Substitutions at the interface between a nanobody and a TonB C-terminal domain-containing protein

The target, from Oxalobacteraceae and possibly one domain of this protein, has the sequence: MERTPPRTPAAIQLAANIDAYKSLAAQQIMAANGAYTFNGRLPPLLPAIVVLDLSVGPDGELKSVRVHRSRDSEASAAALAAVRRVQELFPPAAHLMHRHARTFDFSETFLFNEQYRFQLRTLSGPQ

The starting nanobody (VHH) has the sequence: QVQLQESGGGLVQAGGSLRLSCAASGTTVSDDNMGWYRQAPGKEREFVATIYWIGLTNYADSVKGRFTISRDNAKNTVYLQMNSLKPEDTAVYYCAVALFGSRTWDYWGQGTQVTVSS

In silico complex, binder last:
């Protein structure tokens, strides 16, 4: 429950663009969830898919996370918990934000297998 | 209620191309997981490709790089573009749907024959 202050942000260098940002954020989520993930190919049928919307502040503080699309409540709860397990700040976002924005908003998609272990769409690559 | 109608099969020479179509009724393909399977005589039905409801695709290793699954949500239709066809691709091709929230393939089409001659 306690957040440890980071020694550095997730990257010393700022993410160059939104795709790079999402990759760094996804890596932080994976690092916090080692017991809850699976490796390898996606199955032909994914039992649950959850799309989350995340909002972070300019310094990477998580401001909100919410379920955008899901039809599986257990998977939704697991996806929300997985994001909340991240103890450090997400990457700094100020340089990617529109001039008047208060948050940097992005999505992530959780791809669950039959054991409710996940991969993240951002990191799964082409199948 | 839900019906899947495949079309586009036929006879083609090795190296050729075909495009299969799967028109759906009774469901909205953009809400569902849609897949293609195939079955050659005397063999078990095998996975070919899936397009998940989020638009992500998955392919069997034997067709990767040659086949492309896509959908046209306005026409409520899923496609399988098959390029560089080989005699080993000869099979009946089946469209399948896993309805939103389902953990199994709920409905299957009747199949369309693809025959690749050498």

The site combines target loop residues R41 to P47, strand residues I49, R69 and L111, and the charged R71, D72 and R121. Binder N33, Y52, A98 and W105 gather around target L45, while CDR2 reaches the strands and CDR3 meets R71 and D72. Numbering is sequential along each chain, without an antibody scheme.

All structures and binding effects are computed, and none is measured. Each step makes substitutions in the parent, the best binder design so far.

Step 1 introduces G101F and R103P in CDR3, and predicted binding is weaker. F101 lies against target R71 and D72, where glycine has no stable contact. Proline, however, gives up the arginine's salt bridge to target D72, hydrogen bond to Y116 and packing against P47, which may outweigh that gain.

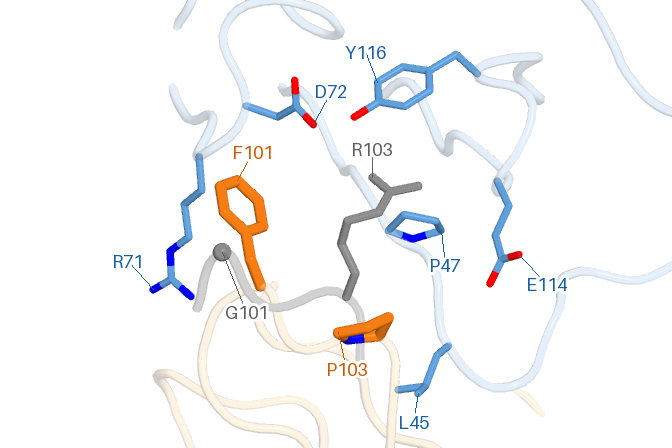
G101F and R103P near target P47, R71, D72 and Y116, with old side chains gray, new ones orange and target residues blue. Throughout, dashed lines are the polar contacts of just the one model drawn; the text goes by what most predictions agree on, which may be fewer bonds.

Step 2, W53D with I54D in CDR2, is strongly disfavored by the calculation. The aspartates form salt bridges with target R69 and R121, respectively, but the tryptophan's packing on I49 and R69 disappears. Complementary charge seems a poor replacement for nonpolar cover over this strand surface.

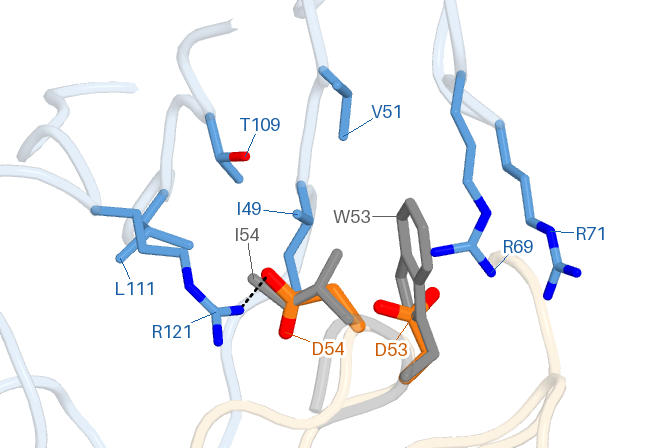
W53D and I54D beside target I49, R69 and R121.

Step 3 combines I54S and N58R in CDR2 with F100Y in CDR3, giving a much poorer predicted binder. In the parent, I54 touches target I49, N58 hydrogen bonds to R41 and the L42 and P43 backbone, and F100 rests on R71. The variant cannot be placed reliably, so its contacts offer no explanation.

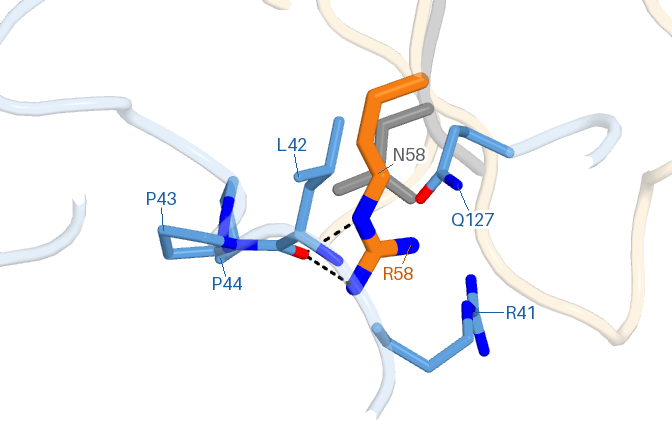
N58R near target R41, L42 and P43.

Step 4 makes T57V in CDR2 and leaves predicted binding about the same. Both side chains only graze target Q127, so exchanging a hydroxyl for a methyl probably matters little here. The parent keeps T57.

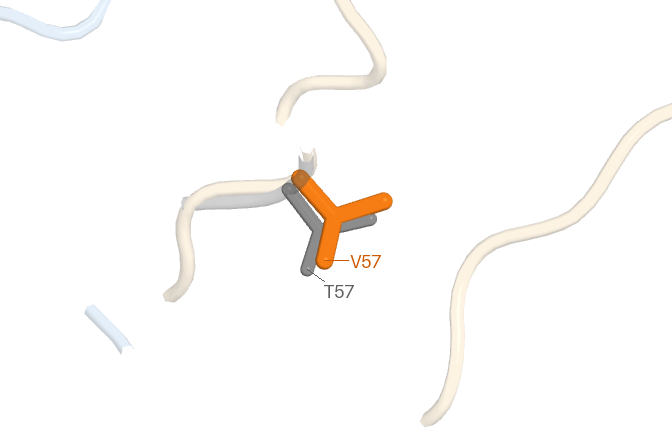
T57V, with no target residue close enough to be drawn.

In step 5, N33R in CDR1 joins T50Y and N58S in CDR2, and predicted binding is far weaker. All three parent residues engage the target loop, N33 by touching L45 and the others through hydrogen bonds to its backbone. No dependable pose emerges, so crowding by the larger arginine and tyrosine is only a possibility.

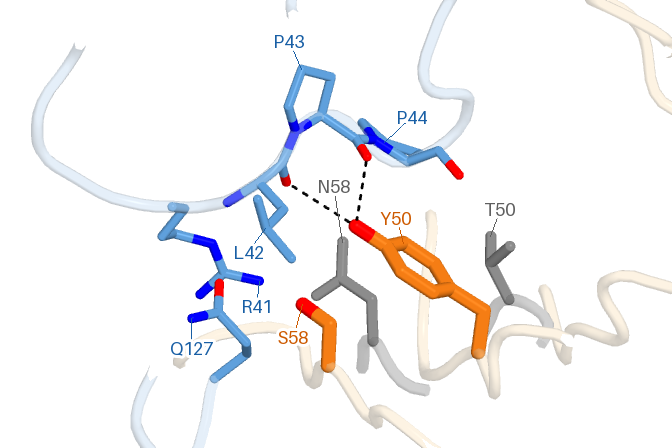
T50Y and N58S along target R41 to P44.

Step 6, Y59P in CDR2, is favored by the calculation and enters the parent. Position 59 keeps its backbone hydrogen bond to target R41 and takes over contact with Q127 from binder N58. Proline restricts backbone motion and may hold this segment in a suitable shape.

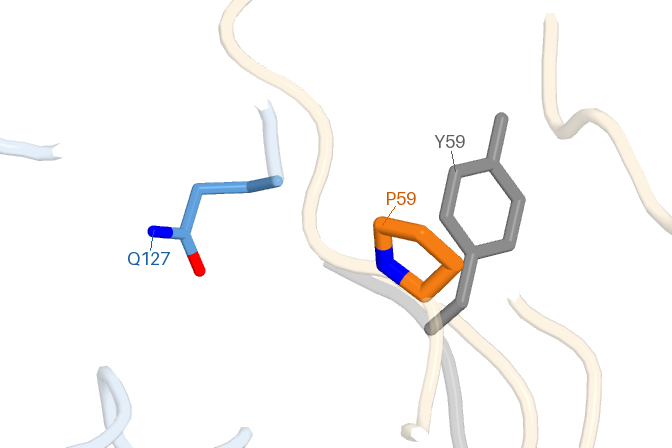
Y59P beside target Q127.

Step 7 places W53E in CDR2 and A98K and F100N in CDR3; the result is a far poorer predicted binder. The parent's W53 lies against target I49, R69 and R71, its A98 against L45 and its F100 against R71. The variant's pose is uncertain. A charged lysine beside leucine could be costly, but that substitution is not tested alone.

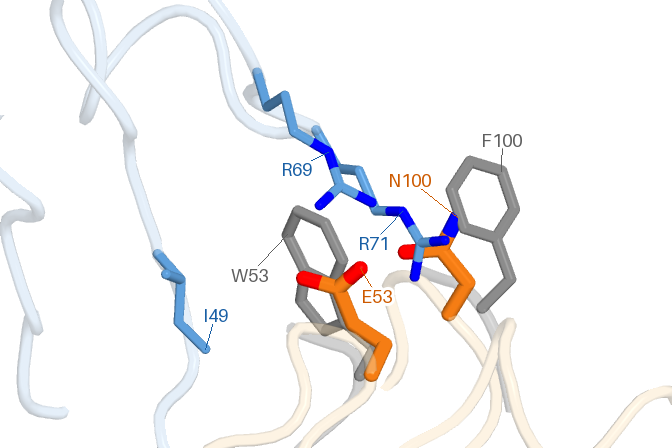
W53E and F100N laid onto the parent's pose, near target I49, R69 and R71.

With D31N and N33L in CDR1 and R103S in CDR3, step 8 is heavily disfavored by the calculation. N31 retains a backbone hydrogen bond to target R71, and L33 still touches L45, but the short serine loses the arginine's contacts with P47, D72 and Y116. Binder Y52 and A98 also leave target L45, and N58 loses its bond to P43, suggesting a wider loosening.

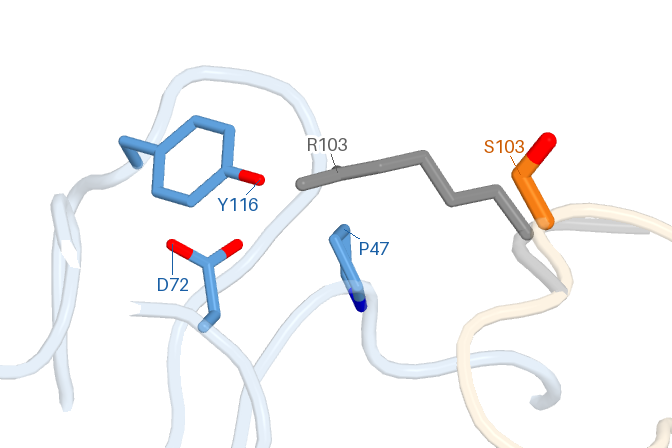
R103S near target P47, D72 and Y116.

Step 9 changes each CDR, through N33D, Y52N and T104P, and predicted binding becomes much weaker. D33 and P104 make no persistent contact. N52 still touches target I49 but lacks the tyrosine's hydrogen bond to P43 and its packing along P44 to L46, plausibly a major loss. Hydrogen bonds to target R41 and the D72 salt bridge also go, although CDR3 gains contacts with R71 and L45.

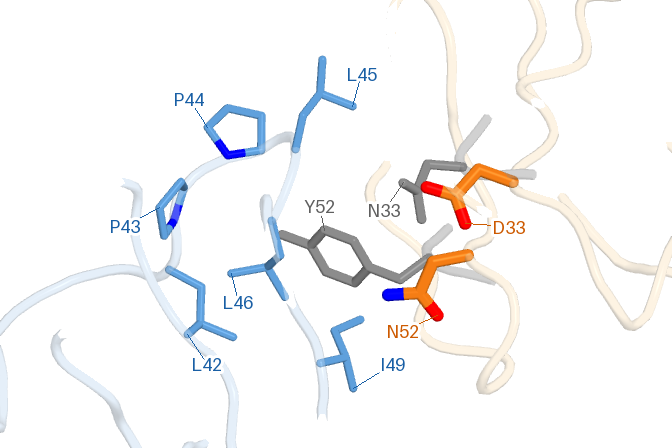
N33D and Y52N beside target L42 to L46 and I49.

Step 10 tests I54S alone and yields a much poorer predicted binder. Serine still touches target I49, and binder D31 gains a salt bridge to R71, so the contacts alone do not explain the drop. A likely reading is that this CDR2 position needs nonpolar bulk against I49.

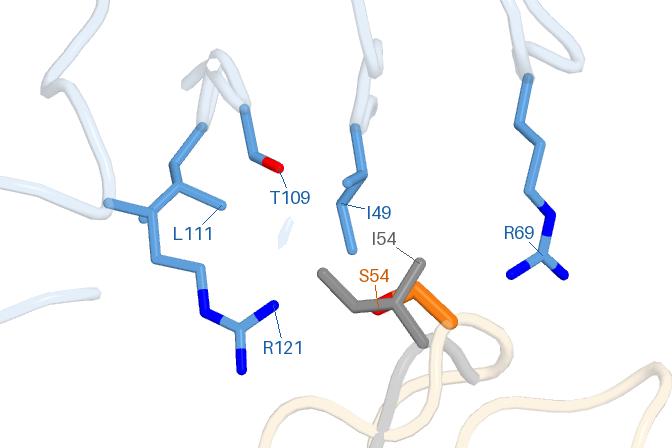
I54S near target I49, L111 and R121.

Step 11 pairs F100I with W105L in CDR3, and the calculation disfavors it. The smaller side chains keep their respective target partners, R71 and L45, and binder D31 gains a salt bridge to R71. Yet binder N33 and Y52 lose L45, and N58 loses its bond to P43. The broad tryptophan ring may help organize packing around this loop, though its effect is not isolated.

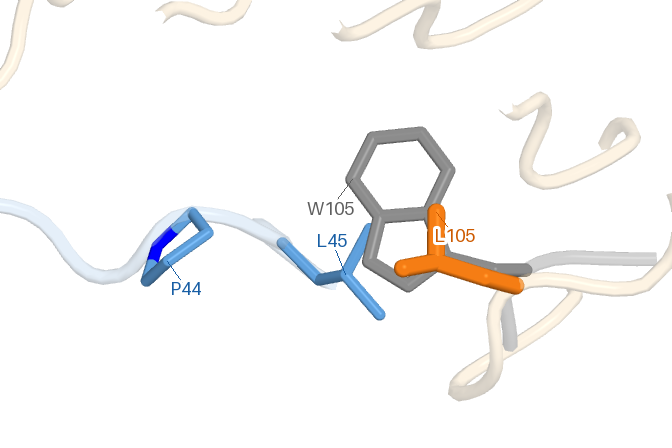
W105L beside target P44 and L45.

After N33H in CDR1 and G101Q in CDR3, in step 12, predicted binding is stronger. Histidine preserves contact with target L45 and adds a hydrogen bond to the L46 backbone. Glutamine, unlike glycine, rests against target R71 and bonds to its backbone, while binder D31 forms a salt bridge with R71. Either new backbone bond could contribute, and both substitutions are carried forward.

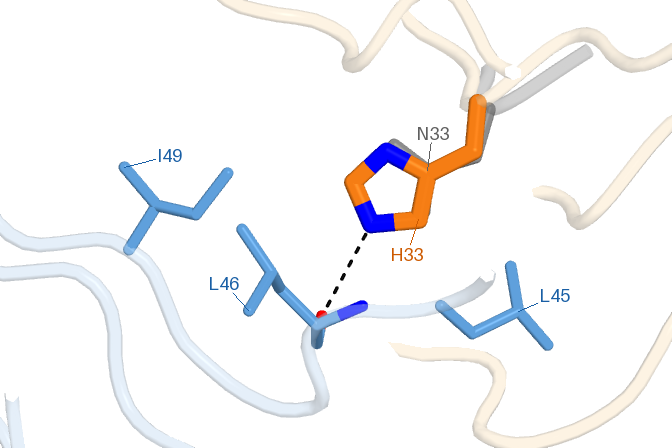
N33H near target L45, L46 and I49.

Step 13, Y52L in CDR2 with A98L in CDR3, makes predicted binding far weaker. The parent's Y52 bonds to the target P43 backbone and covers L45, L46 and I49, while its A98 sits against L45. Leucine lacks the tyrosine's hydroxyl and may be too large at position 98, but without a trustworthy pose both explanations are tentative.

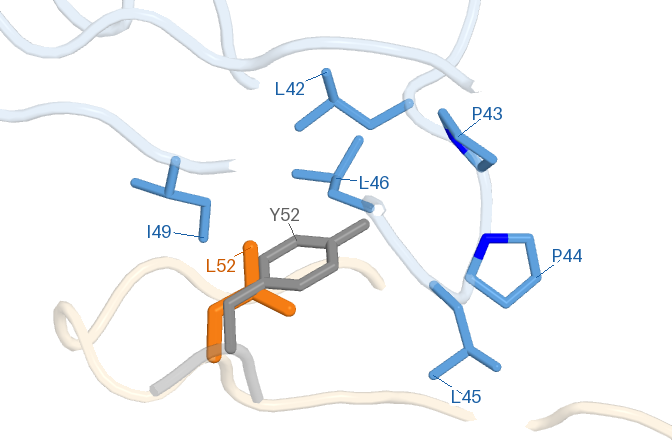
Y52L beside target P43 to L46 and I49.

Step 14 brings I54V to CDR2 and L99D and F100Q to CDR3, producing a better predicted binder that becomes the parent. Valine maintains nonpolar contact with target I49, and its backbone bonds to R121. D99 forms a salt bridge with target R71, where leucine has no lasting contact, and Q100 still lies against R71. Binder D31 and W53 release that arginine. The new arrangement may suit it better, although no single substitution can be credited.

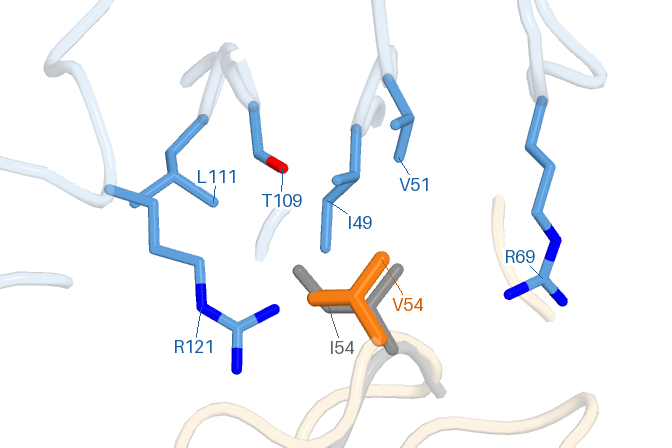
I54V near target I49, L111 and R121.

Step 15 applies H33N, N58D and Q101F, one in each CDR, and is strongly disfavored by the calculation. The parent's hydrogen bonds from these positions to target L46, L42, R71 and D72 are lost, leaving only packing. Binder P59 loses its bond to R41, and D99 its salt bridge to R71. Rearranged bonds from binder Y52 and a salt bridge from R103 to target D72 apparently do not compensate.

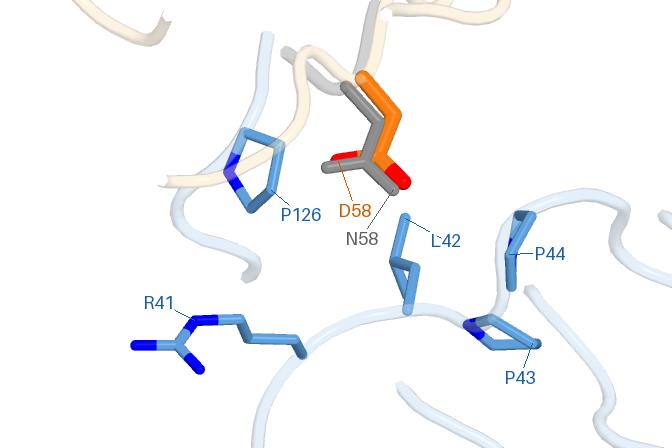
N58D along target R41 to P44.

Step 16 combines P59H in CDR2 with Q101Y in CDR3, and predicted binding is weaker. H59 keeps the backbone bond to target R41 and adds hydrogen bonds and packing with Q127. Y101 touches and bonds to target R71, but the glutamine's bonds to the R71 backbone and D72 disappear, as does the salt bridge from binder D99. These losses, or the loss of proline's rigidity, may outweigh the gains.

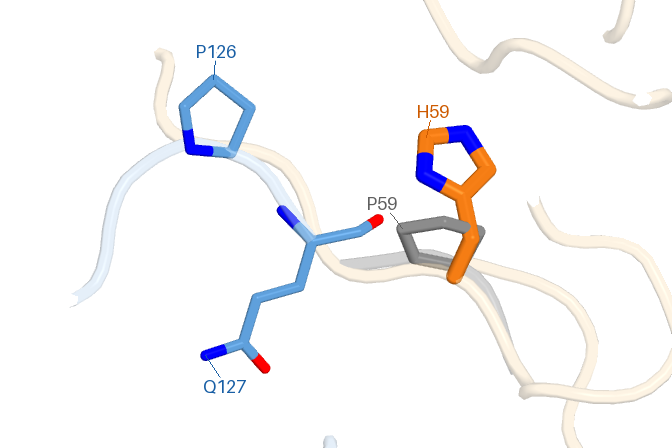
P59H beside target P126 and Q127.

The best design comes from step 14 and carries N33H, I54V, Y59P, L99D, F100Q and G101Q. It is a far better predicted binder than the start, with a confidently modelled interface.

Its sequence is: QVQLQESGGGLVQAGGSLRLSCAASGTTVSDDHMGWYRQAPGKEREFVATIYWVGLTNPADSVKGRFTISRDNAKNTVYLQMNSLKPEDTAVYYCAVADQQSRTWDYWGQGTQVTVSS

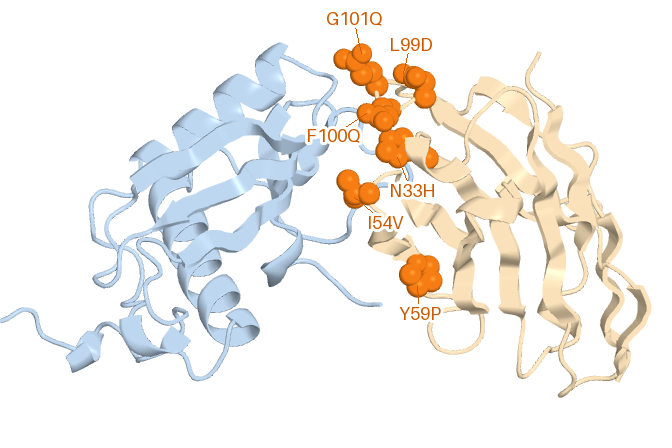
The final complex, with the target pale blue, the binder pale orange and side chains that differ from the start as orange spheres.

Along target R41 to L46, the predictions favor a binder that surrounds L45 and hydrogen bonds to the loop backbone. Aromatic Y52 and W105 and small A98 supply packing, with F47 against target P44, while H33, T50, Y52 and N58 supply the bonds. Binder P59 and acidic D61 hold target R41. Over the strand residues I49 and L111, the preference is for nonpolar side chains: W53, L56, and valine or isoleucine at 54. Around target R71 and D72, the favored combination is an aspartate at binder position 99 with glutamines at 100 and 101.

The clearest substitution to avoid is a small polar residue at 54, since serine alone greatly weakens predicted binding. Acidic residues at 53, aromatics at 101, and replacement of Y52, N58, R103 or W105 are also disfavored by the calculation, though these appear only in combinations and their individual costs remain uncertain.